# Substitutions in a minibinder against a Brevibacillus YugN-like protein

This site on a YugN-like family protein from Brevibacillus poses a mixed chemical problem. Its strands and loops present aromatic rings alongside charged side chains and exposed backbone. A binder has to cover the greasy surfaces while making up for the water it strips from the polar groups between them.

Target sequence: MVIKETGIGSKEVLLADLDHIMSELGFVRWAWDYNHATYDCKFDDKNSTYYLRVQANAVEGKLEDPHTLLQLEEPYMGKQVFPHGLDYDAPIPDAVVQAARRKLQVLSDKLQQLADKTGVH

The starting design is a helical minibinder of 71 residues: GETIEQYFRREFAELEREFRRRGATEAFLARSRAHFATFLALMRRQRAPPGAYKVDFRALAIFLRQEAENQ

A model of the two together, with the target as the first chain:
């Protein structure tokens, strides 16, 4: 499910800054090429695992350069169907969605504070 | 142009050739194809961004490569 109205989509941020913020928030980054980074945050609920996913795409530069400018997509969430990926249509418990939204609010606030300080929006 | 499903079928065909070159058993290849079929079935019934499925396919490929080393 796409999580709308987070204030995160289309935000621009340097790779080094995003890595720092995301690490503090419990996201793990993995890159699948030089231009795309994925940040995953795991949520366990009973016998099911869900992931909150934030995609970051290089506007200019490569993921090997900490000064590369990334643009964020709208966050989305899915139920893990290991090893096949995520089921984006599976129902997600309200408590898990609320926990993900709280984490995204903190992310949005940190991105805004950084943008105010550096002029990157 | 190439559709997203055509892209994944081409990518999986490359992966299957890799496994054959490394001496993968027919049983492993059959399980790998079953995993890929499940991945495609999930993708076809959903309306997530295409980039999401590229991430999911890469994770599947990593899993299959790890399983190949255990065969």

All structures and effects here come from computation, and none was measured in an experiment. Each mutant is made from the running best and compared with it.

## Arg45→Lys, Lys54→Ile, Leu60→Pro and Phe63→Met

With Arg45→Lys, Lys54→Ile, Leu60→Pro and Phe63→Met together, predicted affinity falls sharply. In the starting binder, Arg45 on helix 2 forms a salt bridge with target Asp87. On helix 3, Lys54 lies against target Trp32, Leu60 against Pro83, and Phe63 against Phe82 and Pro83.

The mutant cannot be placed reliably on the target, so its contacts are unknown. Proline is a reasonable suspect, since it lacks the backbone NH that a helix needs, but no substitution is tested alone here.

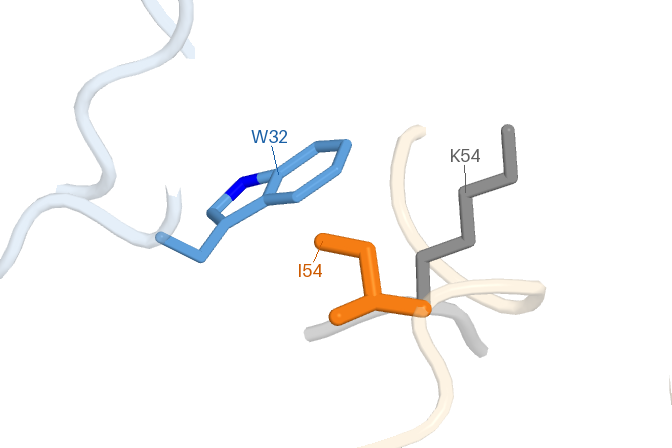
Lys54→Ile beside target Trp32, with the mutant laid onto the earlier pose and the old side chain in gray, the new one in orange and target residues in blue. Here and below, any dashes link polar atoms that lie close in one sampled model; only those that persist from model to model count as bonds in the text.

## Asp56→Glu

Asp56→Glu is strongly disfavored by the calculation. Binder Asp56, on helix 3, pairs with target Arg53, hydrogen bonds to Tyr88 and sits against Gly85. With glutamate, no dependable binding arrangement emerges.

The charge is the same and the side chain is just one methylene longer, which suggests that the carboxylate must sit at a precise distance from the helix. The starting design remains the running best.

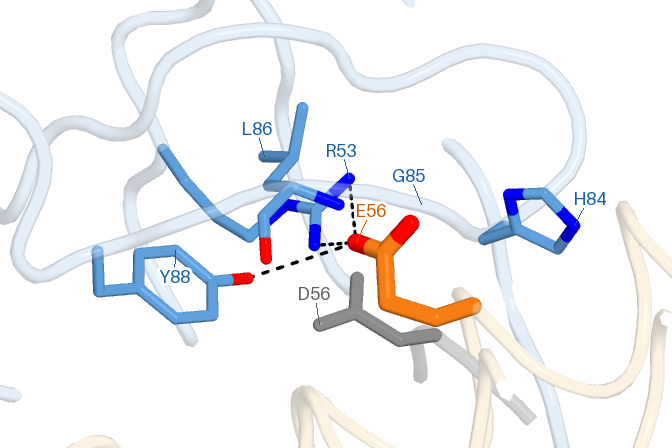
Asp56→Glu among target Arg53, His84, Gly85, Leu86 and Tyr88.

## Arg58→Leu

The Arg58→Leu mutant is predicted to bind better. Arginine at this helix 3 position rests on target Trp30 and Trp32 and hydrogen bonds to the Trp32 backbone. Leucine gives up that bond but keeps both tryptophan contacts. Elsewhere, binder Ile62 now meets target Trp30, and binder Gln46 gains a hydrogen bond to the backbone of target Leu86.

Leucine probably suits these rings because it covers them without the cost of partly desolvating a charge. This mutant becomes the running best.

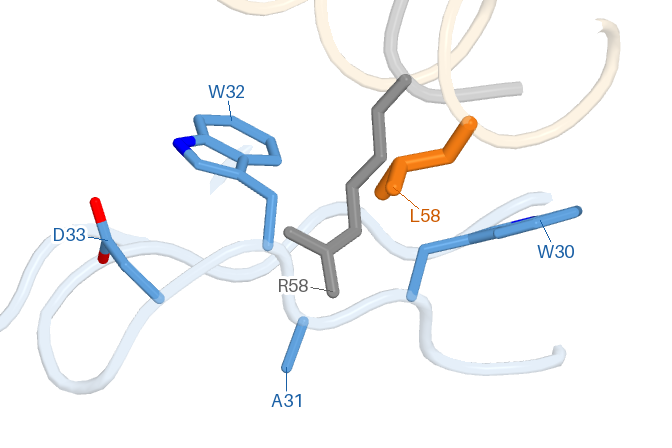
Arg58→Leu next to target Trp30, Ala31, Trp32 and Asp33.

## His35→Leu

After His35→Leu, the modelled interaction gets much weaker. Binder His35, on helix 2, contacts target Pro83 and His84 and hydrogen bonds to the latter. Leucine touches the same residues but cannot form that bond, and the link from binder Gln46 to the target Leu86 backbone also disappears.

Nonpolar contact alone seems insufficient here, with target His84 needing a polar partner. The binder keeps His35.

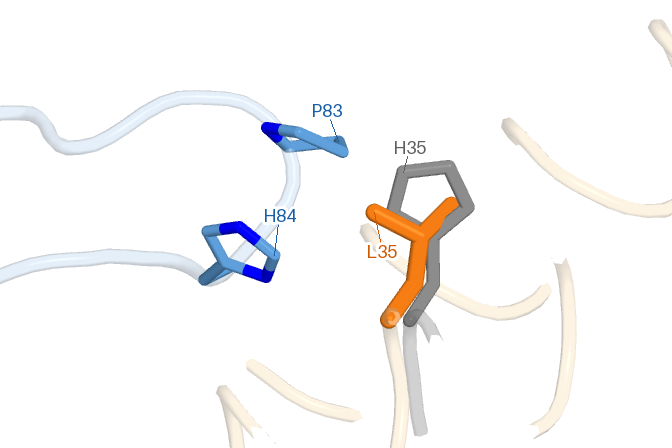
His35→Leu beside target Pro83 and His84.

## Ala59→Arg

Ala59→Arg is predicted to boost binding. Alanine on helix 3 only grazes target Trp30. Arginine extends along Trp30 and Tyr51 of the target, hydrogen bonds to that tyrosine and forms a salt bridge with Asp40. The backbone of binder Ala52 also gains a hydrogen bond to target Arg53.

Arginine offers a hydrocarbon stem for the rings and a charged tip for the polar groups beyond. These gains apparently outweigh its closeness to the like charge of target Arg53. Arg59 joins Leu58 in the running best.

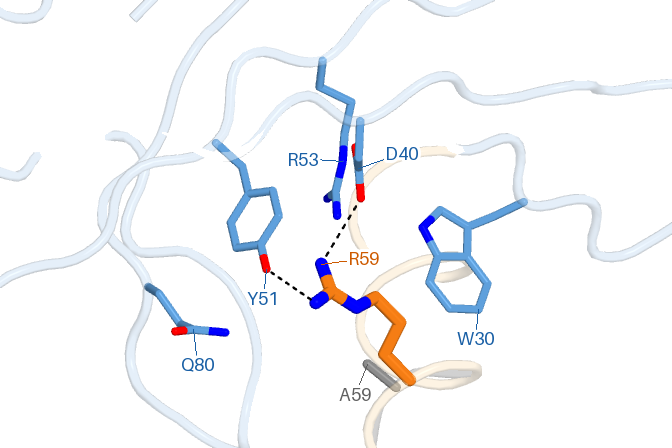
Ala59→Arg with target Trp30, Asp40, Tyr51, Arg53 and Gln80.

## Pro50→Asp

Pro50→Asp leaves predicted affinity about the same. Neither residue makes a lasting contact with the target from this spot at the beginning of helix 3. Both are generally comfortable in the first turn of a helix, which may explain the tolerance. The running best is unchanged.

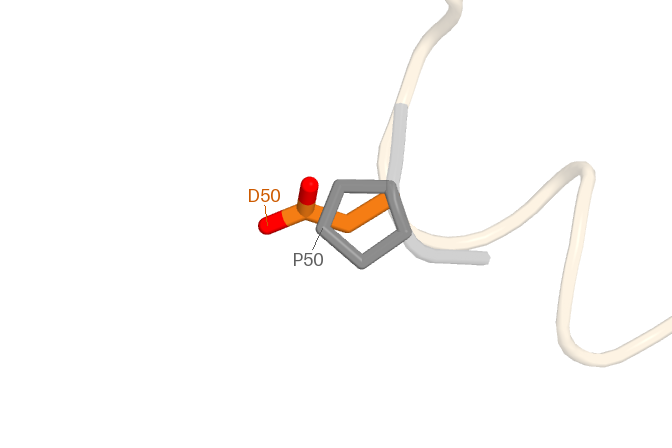
Pro50→Asp, with no target residue near enough to be drawn.

## Arg45→Tyr

With Arg45→Tyr, predicted affinity falls. The salt bridge from helix 2 to target Asp87 is lost, and the tyrosine only brushes target Asp89. New hydrogen bonds appear from binder Gln46 to the target Asp89 backbone and from binder Arg59 to target Gln80, but they do not rescue the mutant.

A positive charge plausibly suits this acidic stretch better than a ring with little to rest on. Arg45 stays.

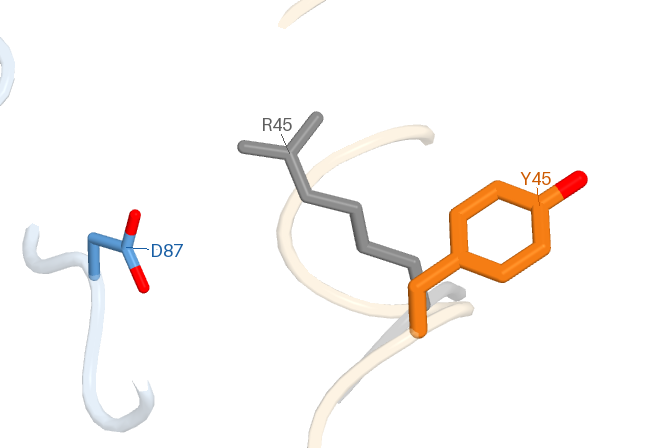
Arg45→Tyr near target Asp87.

## Ala48→Phe

The calculation is indifferent to Ala48→Phe. Alanine, in the binder loop between helices 2 and 3, contacts target Tyr88, while phenylalanine also reaches Val2 and Tyr76. Binder Gln46 gains a hydrogen bond to the target Asp89 backbone.

However, hydrogen bonds are lost between the binder Ala52 backbone and target Arg53, and between binder Asp56 and the target Leu86 backbone. The gains and losses may cancel, and this mutant does not replace the running best.

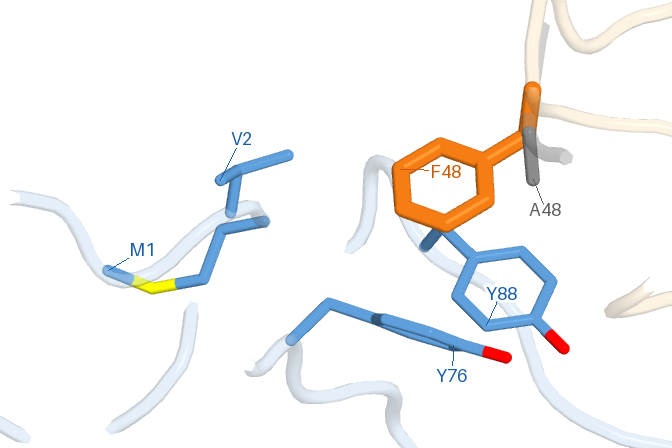
Ala48→Phe with target Met1, Val2, Tyr76 and Tyr88.

## Val55→Leu

The Val55→Leu mutant is predicted to bind about as well as the running best. Valine on helix 3 nestles among target Trp30, Trp32, Thr38 and Arg53, and leucine keeps all of these but Trp32.

Binder Leu58 also loses touch with target Trp30, binder Arg59 no longer lies against target Tyr51, and the binder Ala52 backbone loses its bond to target Arg53. The contacts do not explain why these losses cost so little. Val55 is retained.

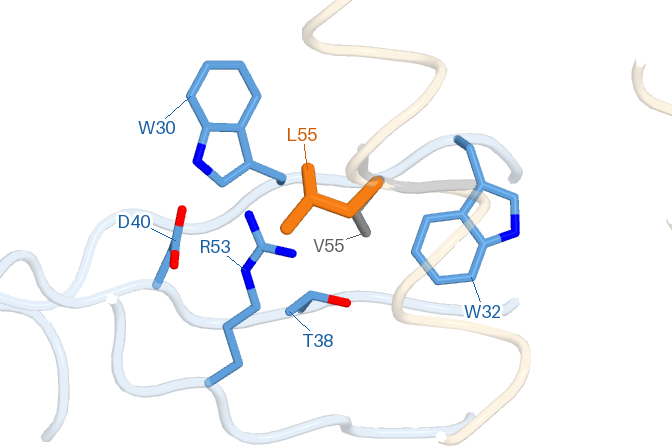
Val55→Leu among target Trp30, Trp32, Thr38, Asp40 and Arg53.

## Ala52→Ser

Ala52→Ser is predicted to diminish binding. The alanine, on helix 3, sits against target Tyr76 and Tyr88 while its backbone bonds to target Arg53. Serine keeps the Tyr88 contact, replaces the packing against Tyr76 with a hydrogen bond, and loses the Arg53 bond.

That last bond also vanishes in the two preceding mutants without a net penalty. A likelier cause is therefore the cost of putting a hydroxyl in an aromatic niche. The running best keeps alanine.

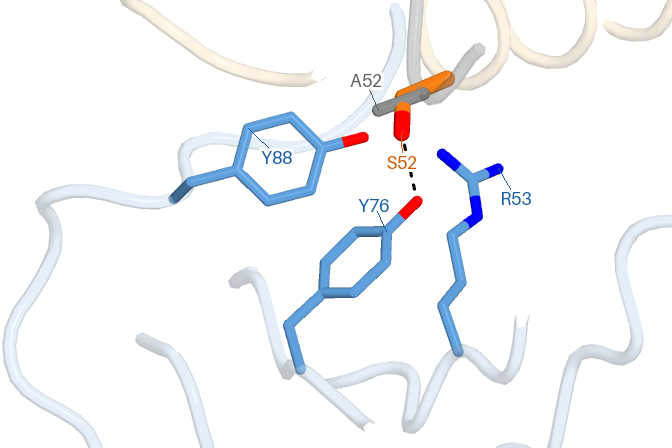
Ala52→Ser beside target Arg53, Tyr76 and Tyr88.

## Phe39→Trp, Ala52→Ile, Lys54→Arg and Arg59→Lys

Combining Phe39→Trp, Ala52→Ile, Lys54→Arg and Arg59→Lys makes the modelled interaction far weaker. Binder Trp39, on helix 2, contacts target His84 more fully than phenylalanine does. Binder Ile52 adds packing against target Arg53 and Gln55, and binder Arg54 stays on target Trp32.

Binder Lys59 preserves the salt bridge to target Asp40 but loses both the packing and the hydrogen bond with Tyr51. Binder Leu42 and Val55 also part from target Val81 and Trp32, respectively. Added bulk may shift the helices, or lysine may be a poor stand-in for arginine, but the effects cannot be separated. None is carried forward.

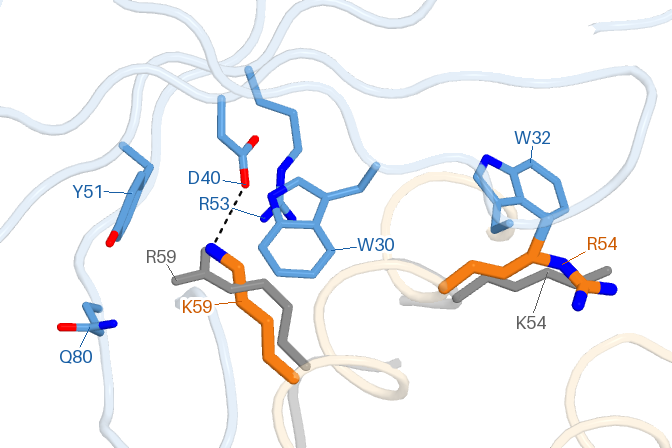
Arg59→Lys and Lys54→Arg with target Trp30, Trp32, Asp40, Tyr51, Arg53 and Gln80.

## Phe39→Tyr, Ala52→Leu, Val55→Leu and Leu60→Phe

The mutant carrying Phe39→Tyr, Ala52→Leu, Val55→Leu and Leu60→Phe is predicted to bind worse. Binder Tyr39 settles against target His84, and binder Leu52 touches target Arg53, Tyr76 and Tyr88 without the backbone bond to Arg53. As before, binder Leu55 misses target Trp32 and binder Leu58 loses target Trp30. Binder Phe60 only skims target Pro83 and His84, whereas leucine rests firmly on Pro83.

Val55→Leu is neutral alone, so the loss probably involves the other substitutions or their combination. The running best stands.

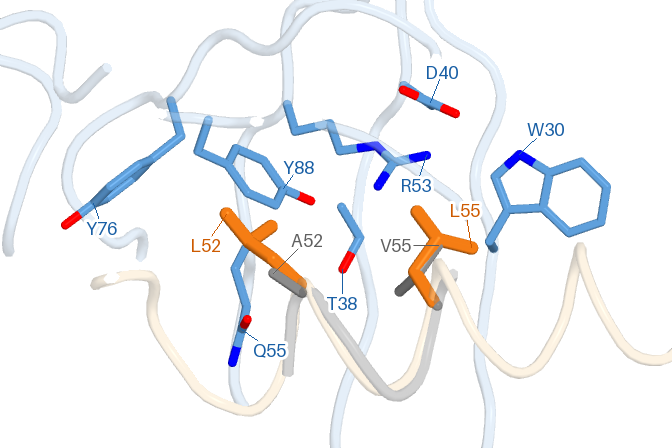
Val55→Leu and Ala52→Leu with target Trp30, Thr38, Asp40, Arg53, Gln55, Tyr76 and Tyr88.

## Leu42→Phe

Leu42→Phe is disfavored by the calculation. Either side chain on helix 2 contacts target Val81 and Asp87, and the differences lie in the neighboring residues. Binder Arg45 and Arg47 gain salt bridges to target Asp89. Meanwhile, binder Gln46 loses its contact with target Asp87 and its hydrogen bonds to the backbone of Leu86 and Tyr88.

The larger ring may dislodge Gln46, trading well-aligned backbone bonds for salt bridges that are worth less. Leu42 stays.

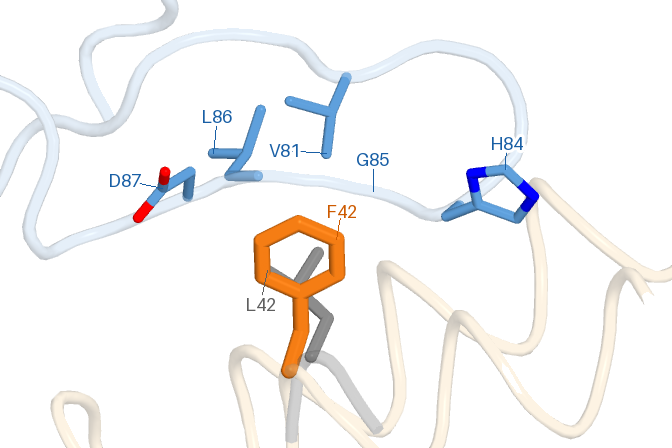
Leu42→Phe near target Val81, His84, Gly85, Leu86 and Asp87.

## Glu11→Arg

With Glu11→Arg, the modelled interaction is essentially unchanged. This position is on binder helix 1, and neither side chain engages the target consistently. That presumably explains why even a charge reversal matters so little. The substitution is not kept.

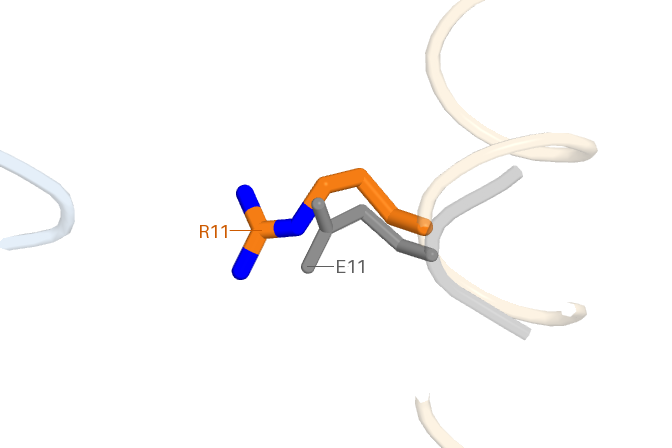
Glu11→Arg, with no target residue within drawing range.

## Ala48→Phe, Pro50→Asp, Gly51→Ala and Phe63→Trp

When Ala48→Phe, Pro50→Asp, Gly51→Ala and Phe63→Trp are combined, predicted affinity rises. Binder Phe48 again spreads from target Tyr88 to Val2 and Tyr76, while binder Asp50 has no stable partner. On helix 3, Ala51 meets target Trp32 and Gln55, where glycine hardly reaches Trp32. Binder Trp63 covers target Phe82 and Pro83, as phenylalanine does. Binder Leu58 gains contact with target Ala31, and the binder Ala52 backbone loses its bond to target Arg53.

The first two substitutions are each neutral alone, which points toward Ala51, Trp63 or a cooperative effect. Alanine also generally stabilizes a helix relative to glycine, but no single change can be credited. All four enter the running best.

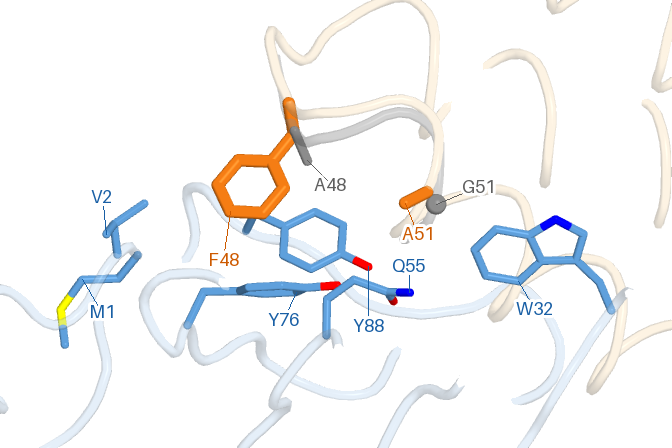
Ala48→Phe and Gly51→Ala with target Met1, Val2, Trp32, Gln55, Tyr76 and Tyr88.

## Trp63→Tyr

Trp63→Tyr has little effect on predicted binding. Tyrosine on helix 3 lies against target Phe82 and Pro83 just as tryptophan does. Phenylalanine makes those contacts too, so this target loop seems to accept various aromatic rings. The running best retains Trp63.

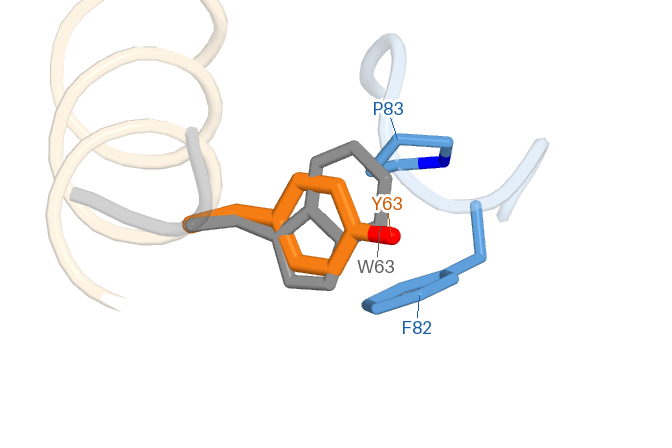
Trp63→Tyr beside target Phe82 and Pro83.

## Phe39→Ile, Leu42→Lys, Asp56→Pro and Arg59→Ala

Together, Phe39→Ile, Leu42→Lys, Asp56→Pro and Arg59→Ala are predicted to diminish binding greatly. In the running best, Phe39 lightly touches target His84, and Leu42 contacts target Val81, His84 and Asp87. Binder Asp56 bonds to target Arg53, Tyr88 and the Leu86 backbone, and binder Arg59 to target Asp40 and Tyr51.

The mutant yields no trustworthy complex. Removing those salt bridges, adding a charge at a packing position and putting proline inside helix 3 could each contribute. All are discarded.

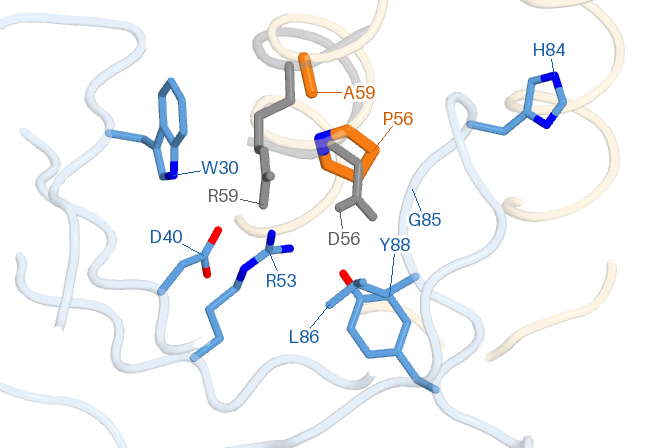
Arg59→Ala and Asp56→Pro laid onto the earlier pose, with target Trp30, Asp40, Arg53, His84, Gly85, Leu86 and Tyr88.

## Ala51→Ser

After Ala51→Ser, predicted affinity holds about steady. Serine keeps alanine's contacts with target Trp32 and Gln55. A hydroxyl seems easier to accommodate here than at neighboring binder position 52, perhaps because the surroundings are more polar. Ala51 stays.

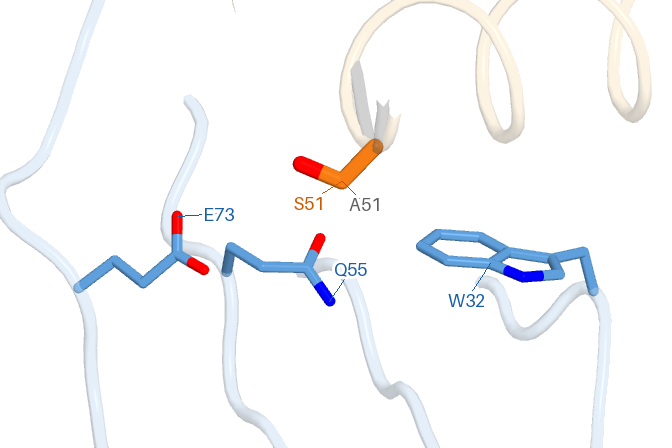
Ala51→Ser near target Trp32, Gln55 and Glu73.

## The final design and what the target wants

The overall best design carries Ala48→Phe, Pro50→Asp, Gly51→Ala, Arg58→Leu, Ala59→Arg and Phe63→Trp. It is predicted to bind far better than the start, and its interface is modelled with confidence.

Final sequence: GETIEQYFRREFAELEREFRRRGATEAFLARSRAHFATFLALMRRQRFPDAAYKVDFLRLAIWLRQEAENQ

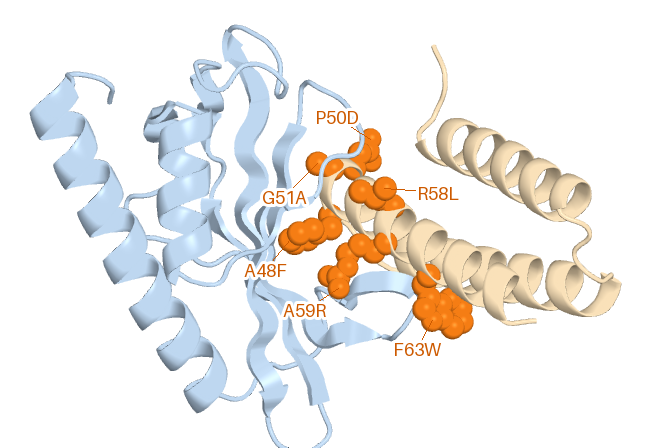
The whole final complex, with the target in pale blue, the binder in pale orange and side chains that differ from the start as orange spheres.

On binder helix 3, the predictions favor precisely placed charges: Asp56 for target Arg53, and Arg59 for target Asp40 and Tyr51. Around them, they favor nonpolar cover, with Leu58 and either valine or leucine at 55 near target Trp30, and alanine at 52 against target Tyr76 and Tyr88. The best-ranked combination also has phenylalanine at 48, a small residue at 51, leucine at 60 and an aromatic ring at 63, though their individual benefits are not established.

On helix 2 and the following loop, the predictions favor His35 as a polar partner for target His84, leucine over phenylalanine at 42, and arginine over tyrosine at 45. Binder Gln46 bonds to the target backbone and appears worth preserving, although it is never substituted.

The calculations argue against lengthening binder Asp56, making position 35 nonpolar or adding a hydroxyl at 52. Bulky residues at 52 and prolines in the middle of helix 3 also look unfavorable, but that evidence comes only from combined substitutions.